User: A methionine on a strand sits within the binding site of this target, a bacterial gamma carbonic anhydrase family protein. How does my 77-residue minibinder meet it?

Target sequence: MYLPYEGKLPKVHETAWIAETAVLIGDVEIDEESSIWYGCVLRGDEMPIRVGKRTNVQDVSILHIEGGKCPCILGDDVSIGHGAIVHGCEVRDGALIAMGAIVLNDVIVGEGAVVGAGALVPEGKEIPPGTLWMGTPAKFVRDLRDDEKERFKKTPQSYSHLKERYRNG

Starting binder: GLKERFIRIAERKAREILEALAEGDEEENHETMFELYADYEELEEKDPEAAAAVFPLYMAGLRLYKAVLAEILRRQQ

Here is the predicted structure of the unmutated complex.
């Protein structure tokens, strides 16, 4: 469902898929081959939300901005796990926000980094590329292994294919 | 049936993971939880129906992990 805010409507690339129960509000742009799953809310009211290519925002996740201060930016090949909250921050290409995690204002999640399930990333934190962060508050655990990096590259690919089954079915 | 038997086997494995979380320190529990997440994601990709059947057990593991972590942090004060 697409709703306006101050005359702005969401812009969704024709190859992207938005579940019928997802709510996109205002200044929201969804790029090629991305998918927004059931019960998600993306509210780009006073700052923009941008979702890159082949990015998946899984069921019941929330993307919001911090009015007048922080947009919400997801790069390409990003995965946002079920029930995550991604608020006023930047998640760079290939990063994974695991299910139930919370990422707050002015955070930068570096390329291919993983924020672990249920973690809380406090405002202003910079998460280096390719690292694993866990806990509440989130702390550095270690660098990701090469096999883990390859495993998690598959998630965006899997969702890019899976959305077509839901589109046609 | 076979589905009910599979669920019981998954519950036994989940209990083993819950015991590990209860006994682990903070660093050990981060690794246990990350491995649990990675295994669940792999199952969801390969066998979505089986993953759906065990999802409540996965969520119980995540909840216990968070509760144990909170207790560890409380004791450090």
């Amino acid at each position: 469902m697409y709703l306006p805010y101050e005359g702005k409507l969401p812009k969704v690339h024709e190859t992207a898929w938005i579940a019928e129960t997802a709510v996109l509000i205002g200044d929201v742009e969804i790029d090629e081959e991305s998918s927004i799953w059931y019960g998600c809310v993306l509210r780009g009211d006073e700052m923009p939300i941008r979702v890159g290519k082949r990015t998946n925002v899984q069921d019941v996740s929330i993307l919001h901005i911090e009015g007048g201060k922080c947009p919400c930016i997801l790069g390409d090949d990003v995965s946002i796990g079920h029930g995550a909250i991604v608020h006023g921050c930047e998640v760079r290409d290939g990063a994974l926000i695991a299910m139930g995690a919370i990422v707050l204002n002015d955070v930068i999640v570096g390329e291919g980094a993983v924020v672990g399930a249920g973690a809380l990333v406090p405002e202003g934190k910079e998460i280096p590329p390719g690292t694993l962060w866990m806990g509440t508050p989130a702390k550095f655990v270690r660098d990701l292994r090469d096999d883990e990096k390859e495993r998690f590259k598959k998630t965006p690919q899997s969702y890019s294919h899976l959305k077509e089954r839901y589109r046609n079915g | 049936g076979l589905k009910e038997r599979f669920i019981r086997i998954a519950e036994r494995k989940a209990r083993e993971i819950l015991e590990a979380l209860a006994e682990g320190d903070e660093e050990e529990n981060h690794e246990t939880m990350f491995e649990l997440y990675a295994d669940y994601e792999e199952l969801e990709e390969k066998d979505p129906e089986a993953a759906a059947a065990v999802f409540p057990l996965y969520m119980a593991g995540l909840r216990l992990y968070k509760a144990v972590l909170a207790e560890i942090l409380r004791r450090q004060q």

Expert: That methionine, target M134, touches H30, M33 and F34 on the binder's second helix. Another, target M99, lies in a loop and meets binder Y37, Y40 and Y58. All structures and binding effects here come from computation, not experiment.

User: What does the mutation E31Y, in helix 2, do?

Expert: It ranks worse than the start, which remains the current lead. Binder E31 forms a salt bridge with target R142. Tyrosine has no charge to offer the arginine, a likely cause, though the variant's placement is uncertain.

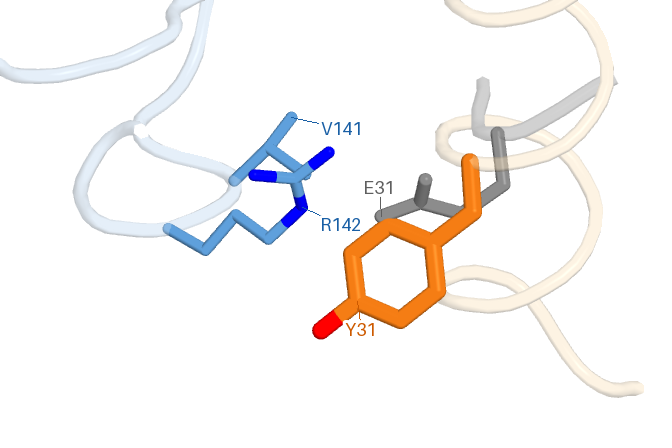
E31Y, with the old side chain in gray, the new one in orange, and target V141 and R142 in blue. Each close-up shows one of several predicted models, with close polar atoms joined by dashes; the text counts only contacts that most of the models share.

User: And E26F, earlier in that helix?

Expert: Predicted binding is far weaker. The glutamate only grazes target K139, and the variant has no reliable bound arrangement. An acid may suit that lysine's surroundings, but so light a contact hardly explains the size of the loss.

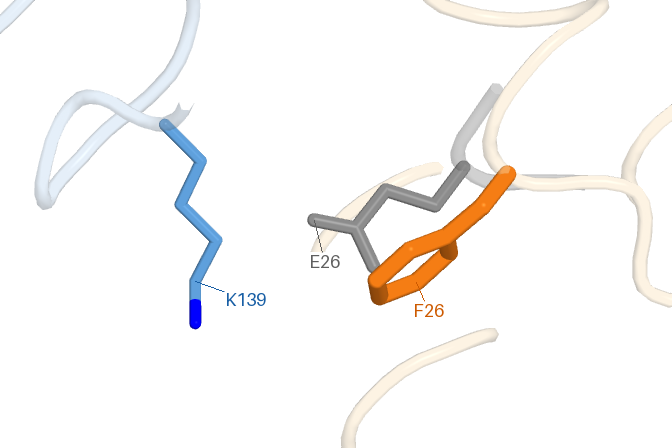
E26F beside target K139.

User: How does H30S fare?

Expert: It is predicted to be strongly deleterious. The histidine ring rests against target M134 and V141. Serine is probably too short to cover these nonpolar side chains, although its own contacts cannot be assigned with confidence.

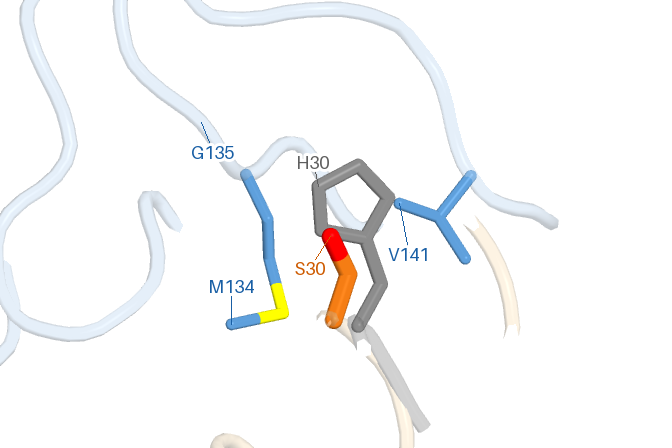
H30S with target M134, G135 and V141.

User: What about F55M, in helix 3?

Expert: This ranks better and becomes the current lead. The phenylalanine just brushes target M99, and the methionine has no consistent partner, but binder F34 gains contact with target V114. The benefit may be indirect, with a flexible side chain letting the helices settle differently.

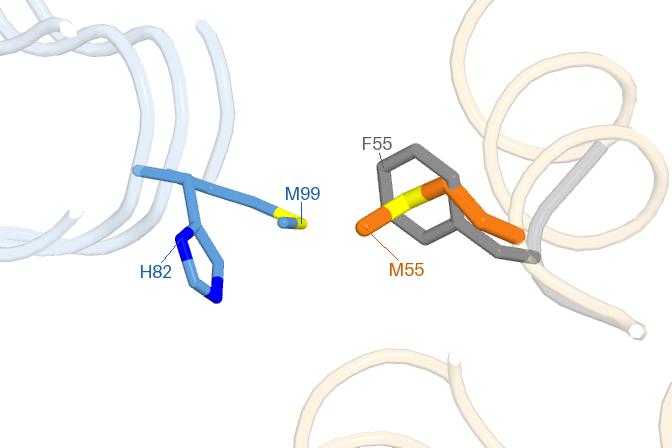
F55M near target H82 and M99.

User: With M55 in place, what does E45D do?

Expert: The design ranks far worse. In the current lead, E45 on helix 2 just reaches target T155 and S158. Aspartate keeps the charge but is one carbon shorter, so reach may matter. The variant's position on the target is unresolved.

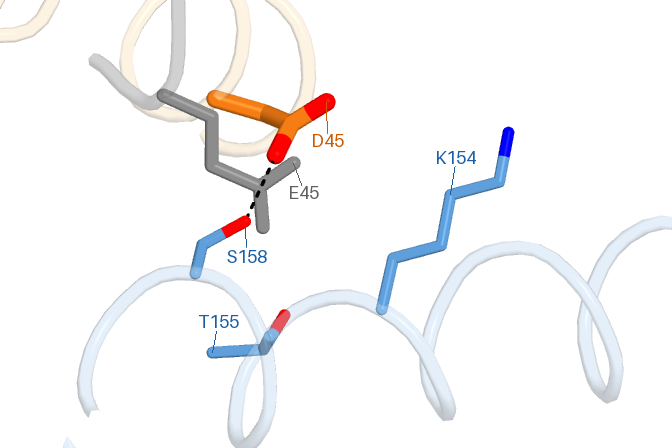
E45D with target K154, T155 and S158.

User: And E45K?

Expert: Predicted binding is again much weaker, with no dependable placement. Lysine has length but brings positive charge toward target K154. Together, the two trials suggest that this spot needs both glutamate's reach and its charge.

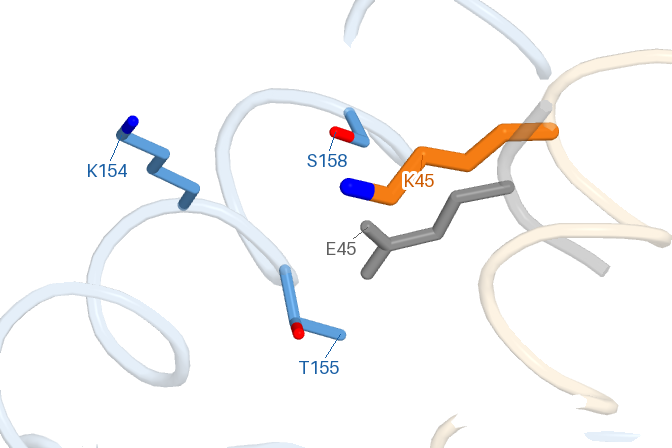
E45K with target K154, T155 and S158.

User: What comes of E41M, a turn away?

Expert: It is predicted to be beneficial and joins F55M in the current lead. Where glutamate skims target F152 and T155, methionine packs against both, although binder F34 loses target V114. A nonpolar chain plausibly suits the aromatic ring better than a carboxylate does.

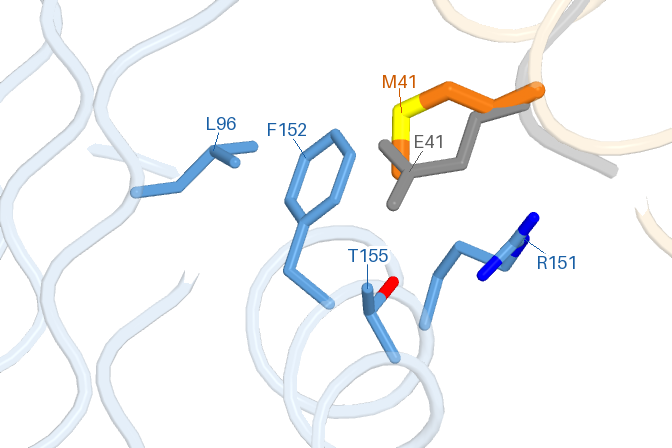
E41M among target L96, R151, F152 and T155.

User: Next door, how does Y40V do?

Expert: It ranks far worse. The tyrosine lies against target M99, while the valine variant cannot be placed reliably. A short, branched side chain probably cannot replace the ring, and valine is also less comfortable in helices.

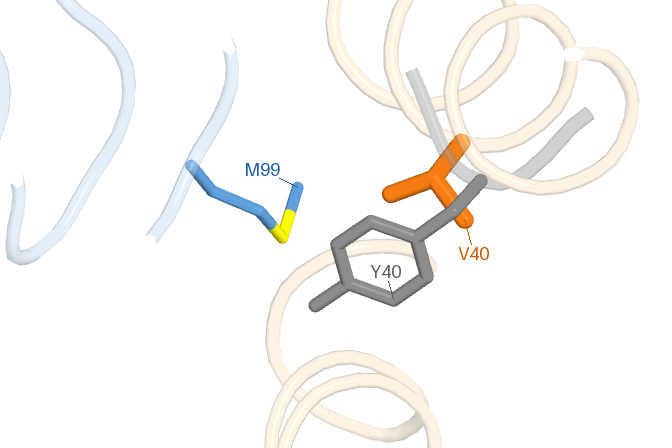
Y40V beside target M99.

User: What does Y58F do in helix 3?

Expert: Predicted binding is stronger, so the mutation is carried forward. Either ring contacts target M99, but binder E45 now hydrogen-bonds to target T155, and binder M55 meets target H82. Removing the hydroxyl may make the ring a better match for nonpolar surroundings.

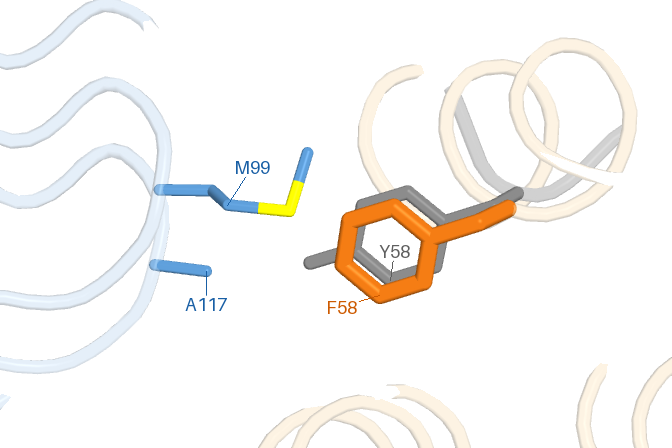
Y58F with target M99 and A117.

User: And Q76R, near the binder's C-terminus?

Expert: It is predicted to be neutral and is not kept. Neither side chain holds a lasting contact with the target. Binder L62 picks up target G118, without evident benefit.

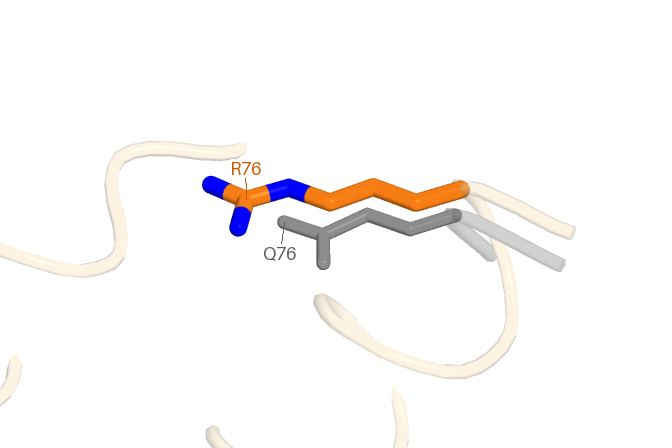
Q76R, with no target residue close enough to draw.

User: How about Y65W, also in helix 3?

Expert: This trial ranks far below the current lead. The tyrosine sits against target M134. Tryptophan's larger ring may not fit there, though the variant's pose is too uncertain to show a clash.

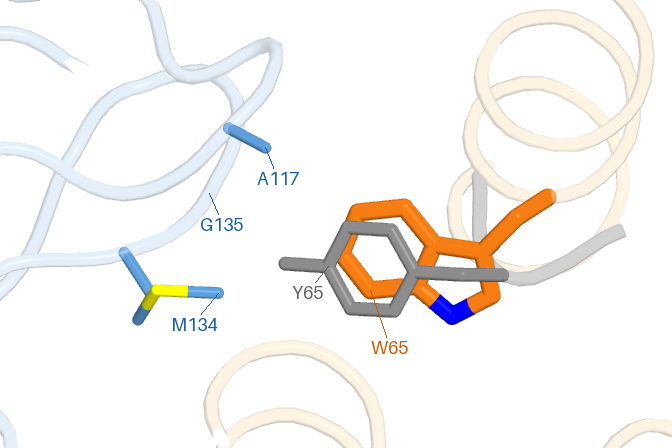
Y65W with target A117, M134 and G135.

User: Back in helix 2, what about Y37T?

Expert: It ranks better and enters the current lead. Tyrosine presses on target A98 and M99, whereas threonine only lightly touches target A98 and A117. Binder E45 also gains a hydrogen bond to target S158. Less bulk here may let the helix seat better further along.

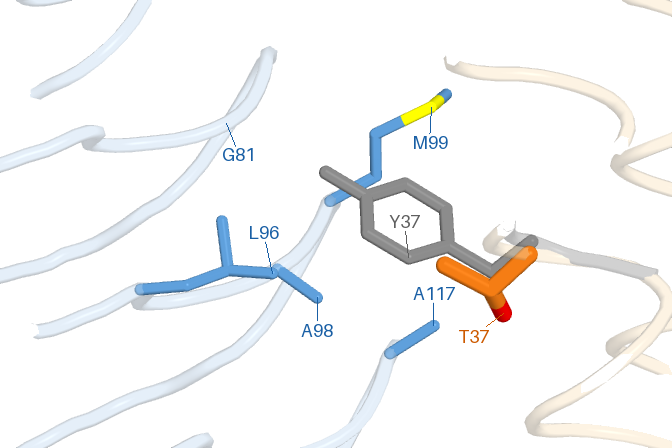
Y37T among target G81, L96, A98, M99 and A117.

User: What happens with F34V?

Expert: Predicted binding is far weaker. The phenylalanine spans target L132, L144, E148 and F152, while valine reaches only L132 and M134, probably leaving the patch underfilled. Binder E31 also stops packing against target R142, gaining a salt bridge to target R145 but approaching the like charge of target E148.

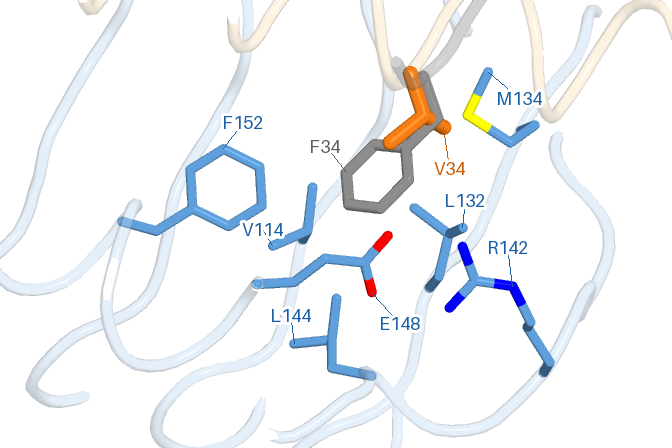
F34V with target residues including L132, M134, L144, E148 and F152.

User: And A38V, one turn along?

Expert: The ranking is about the same, so alanine stays. Light contact with target R151 and F152 becomes firmer packing on F152, binder E42 pairs with target R151, and binder L62 meets target G118. However, binder F34 loses target L144, and binder E45 loses its packing on target T155 and its hydrogen bond to S158. The gains and losses seem to cancel.

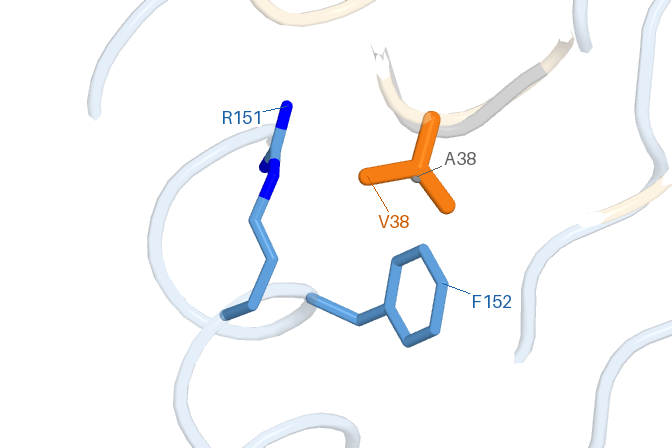
A38V beside target R151 and F152.

User: What does P48M do at the start of helix 3?

Expert: Predicted binding is essentially unchanged, and proline is retained. Both residues touch target L162, and methionine also reaches target Y166. An added contact need not bring an advantage.

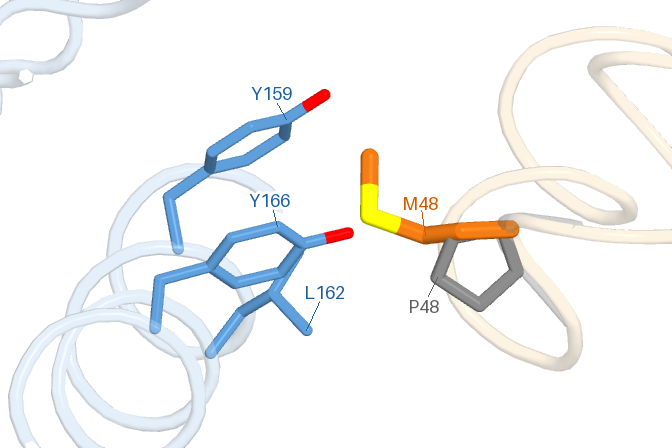
P48M with target Y159, L162 and Y166.

User: How does Y65M compare with the current lead?

Expert: It is predicted to be highly deleterious. Tyrosine's contact with target M134 gives way to an uncertain pose. Since tryptophan also fares badly, the position may need tyrosine's particular shape or its hydroxyl, beyond mere nonpolar bulk.

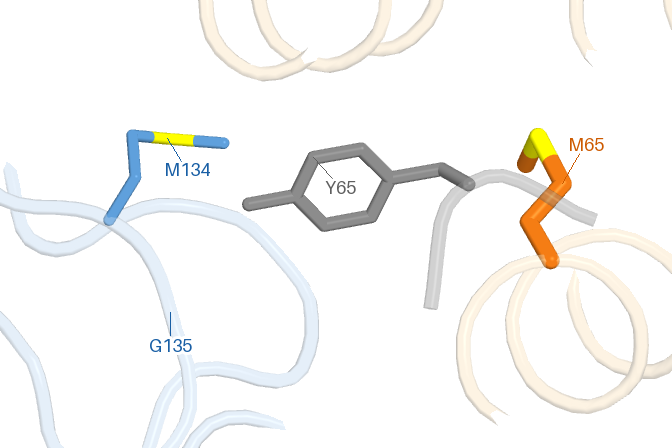
Y65M near target M134 and G135.

User: And L69K, further along helix 3?

Expert: It ranks much worse. Leucine grazes target G135 and T136, while lysine finds no stable partner. Binder M33 loses target M134, binder F34 loses target L144, and the hydrogen bond from binder E45 to target T155 disappears. A charge at this edge may disturb the seating of the whole binder.

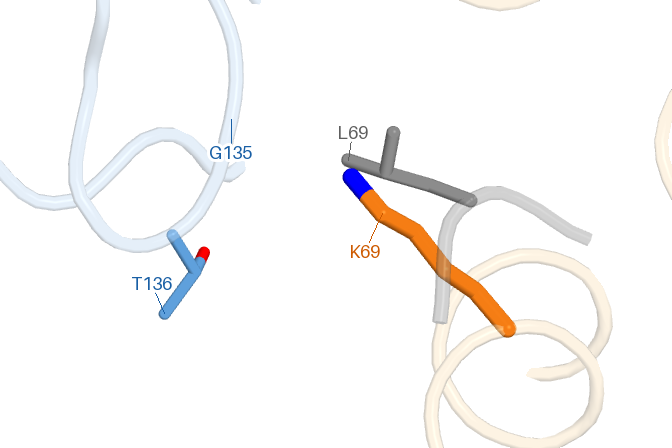
L69K beside target G135 and T136.

User: What about A38T?

Expert: Predicted binding is weaker, so the current lead stands. Like alanine, threonine makes only slight contact with target R151 and F152, and binder Y65 loses target M134. Similarly sized valine is tolerated, so the polar hydroxyl may be the liability.

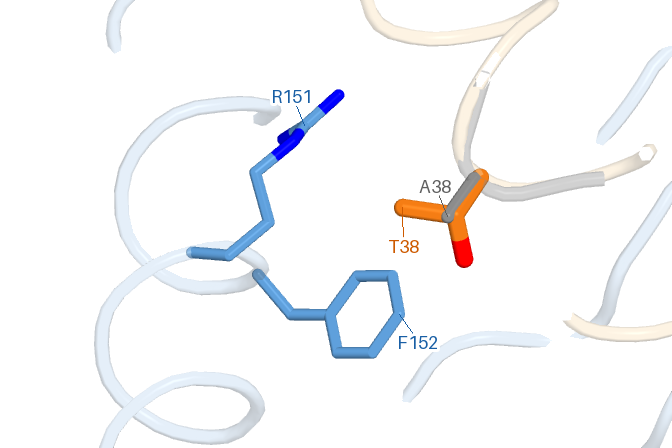
A38T beside target R151 and F152.

User: Which design ranks best overall?

Expert: The one carrying Y37T/E41M/F55M/Y58F, which ranks far better than the start and has a confidently predicted interface.

Its sequence: GLKERFIRIAERKAREILEALAEGDEEENHETMFELTADYMELEEKDPEAAAAVMPLFMAGLRLYKAVLAEILRRQQ

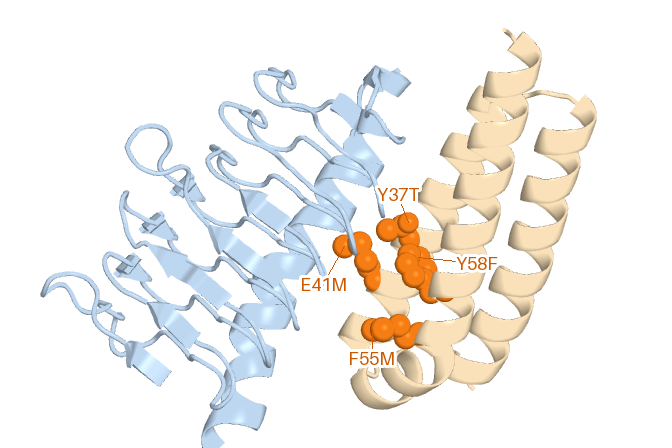
The whole final complex, with the target in pale blue, the binder in pale orange, and side chains that differ from the start as orange spheres.

User: What does this target want from a binder?

Expert: The predictions favor well-fitted cover for its nonpolar patches. Target M134 takes binder H30, M33 and Y65. Target M99 takes the rings of binder Y40 and F58, along with flexible M55. Around target F152, they favor a large aromatic at binder position 34 and methionine at 41, with small residues between them: threonine at 37, and alanine or valine at 38.

Polar contacts frame this packing in the model. Binder E31 pairs with target R142, and binder E45 reaches target R151, T155 and S158. Binder E44 hydrogen-bonds to target H82 and Y159, though no trial tests it.

On the binder, the predictions argue against shrinking H30, F34 or Y40, exchanging Y65 for tryptophan or methionine, replacing E26 or E31 with aromatics, shortening E45 or reversing its charge, and placing threonine at 38 or lysine at 69.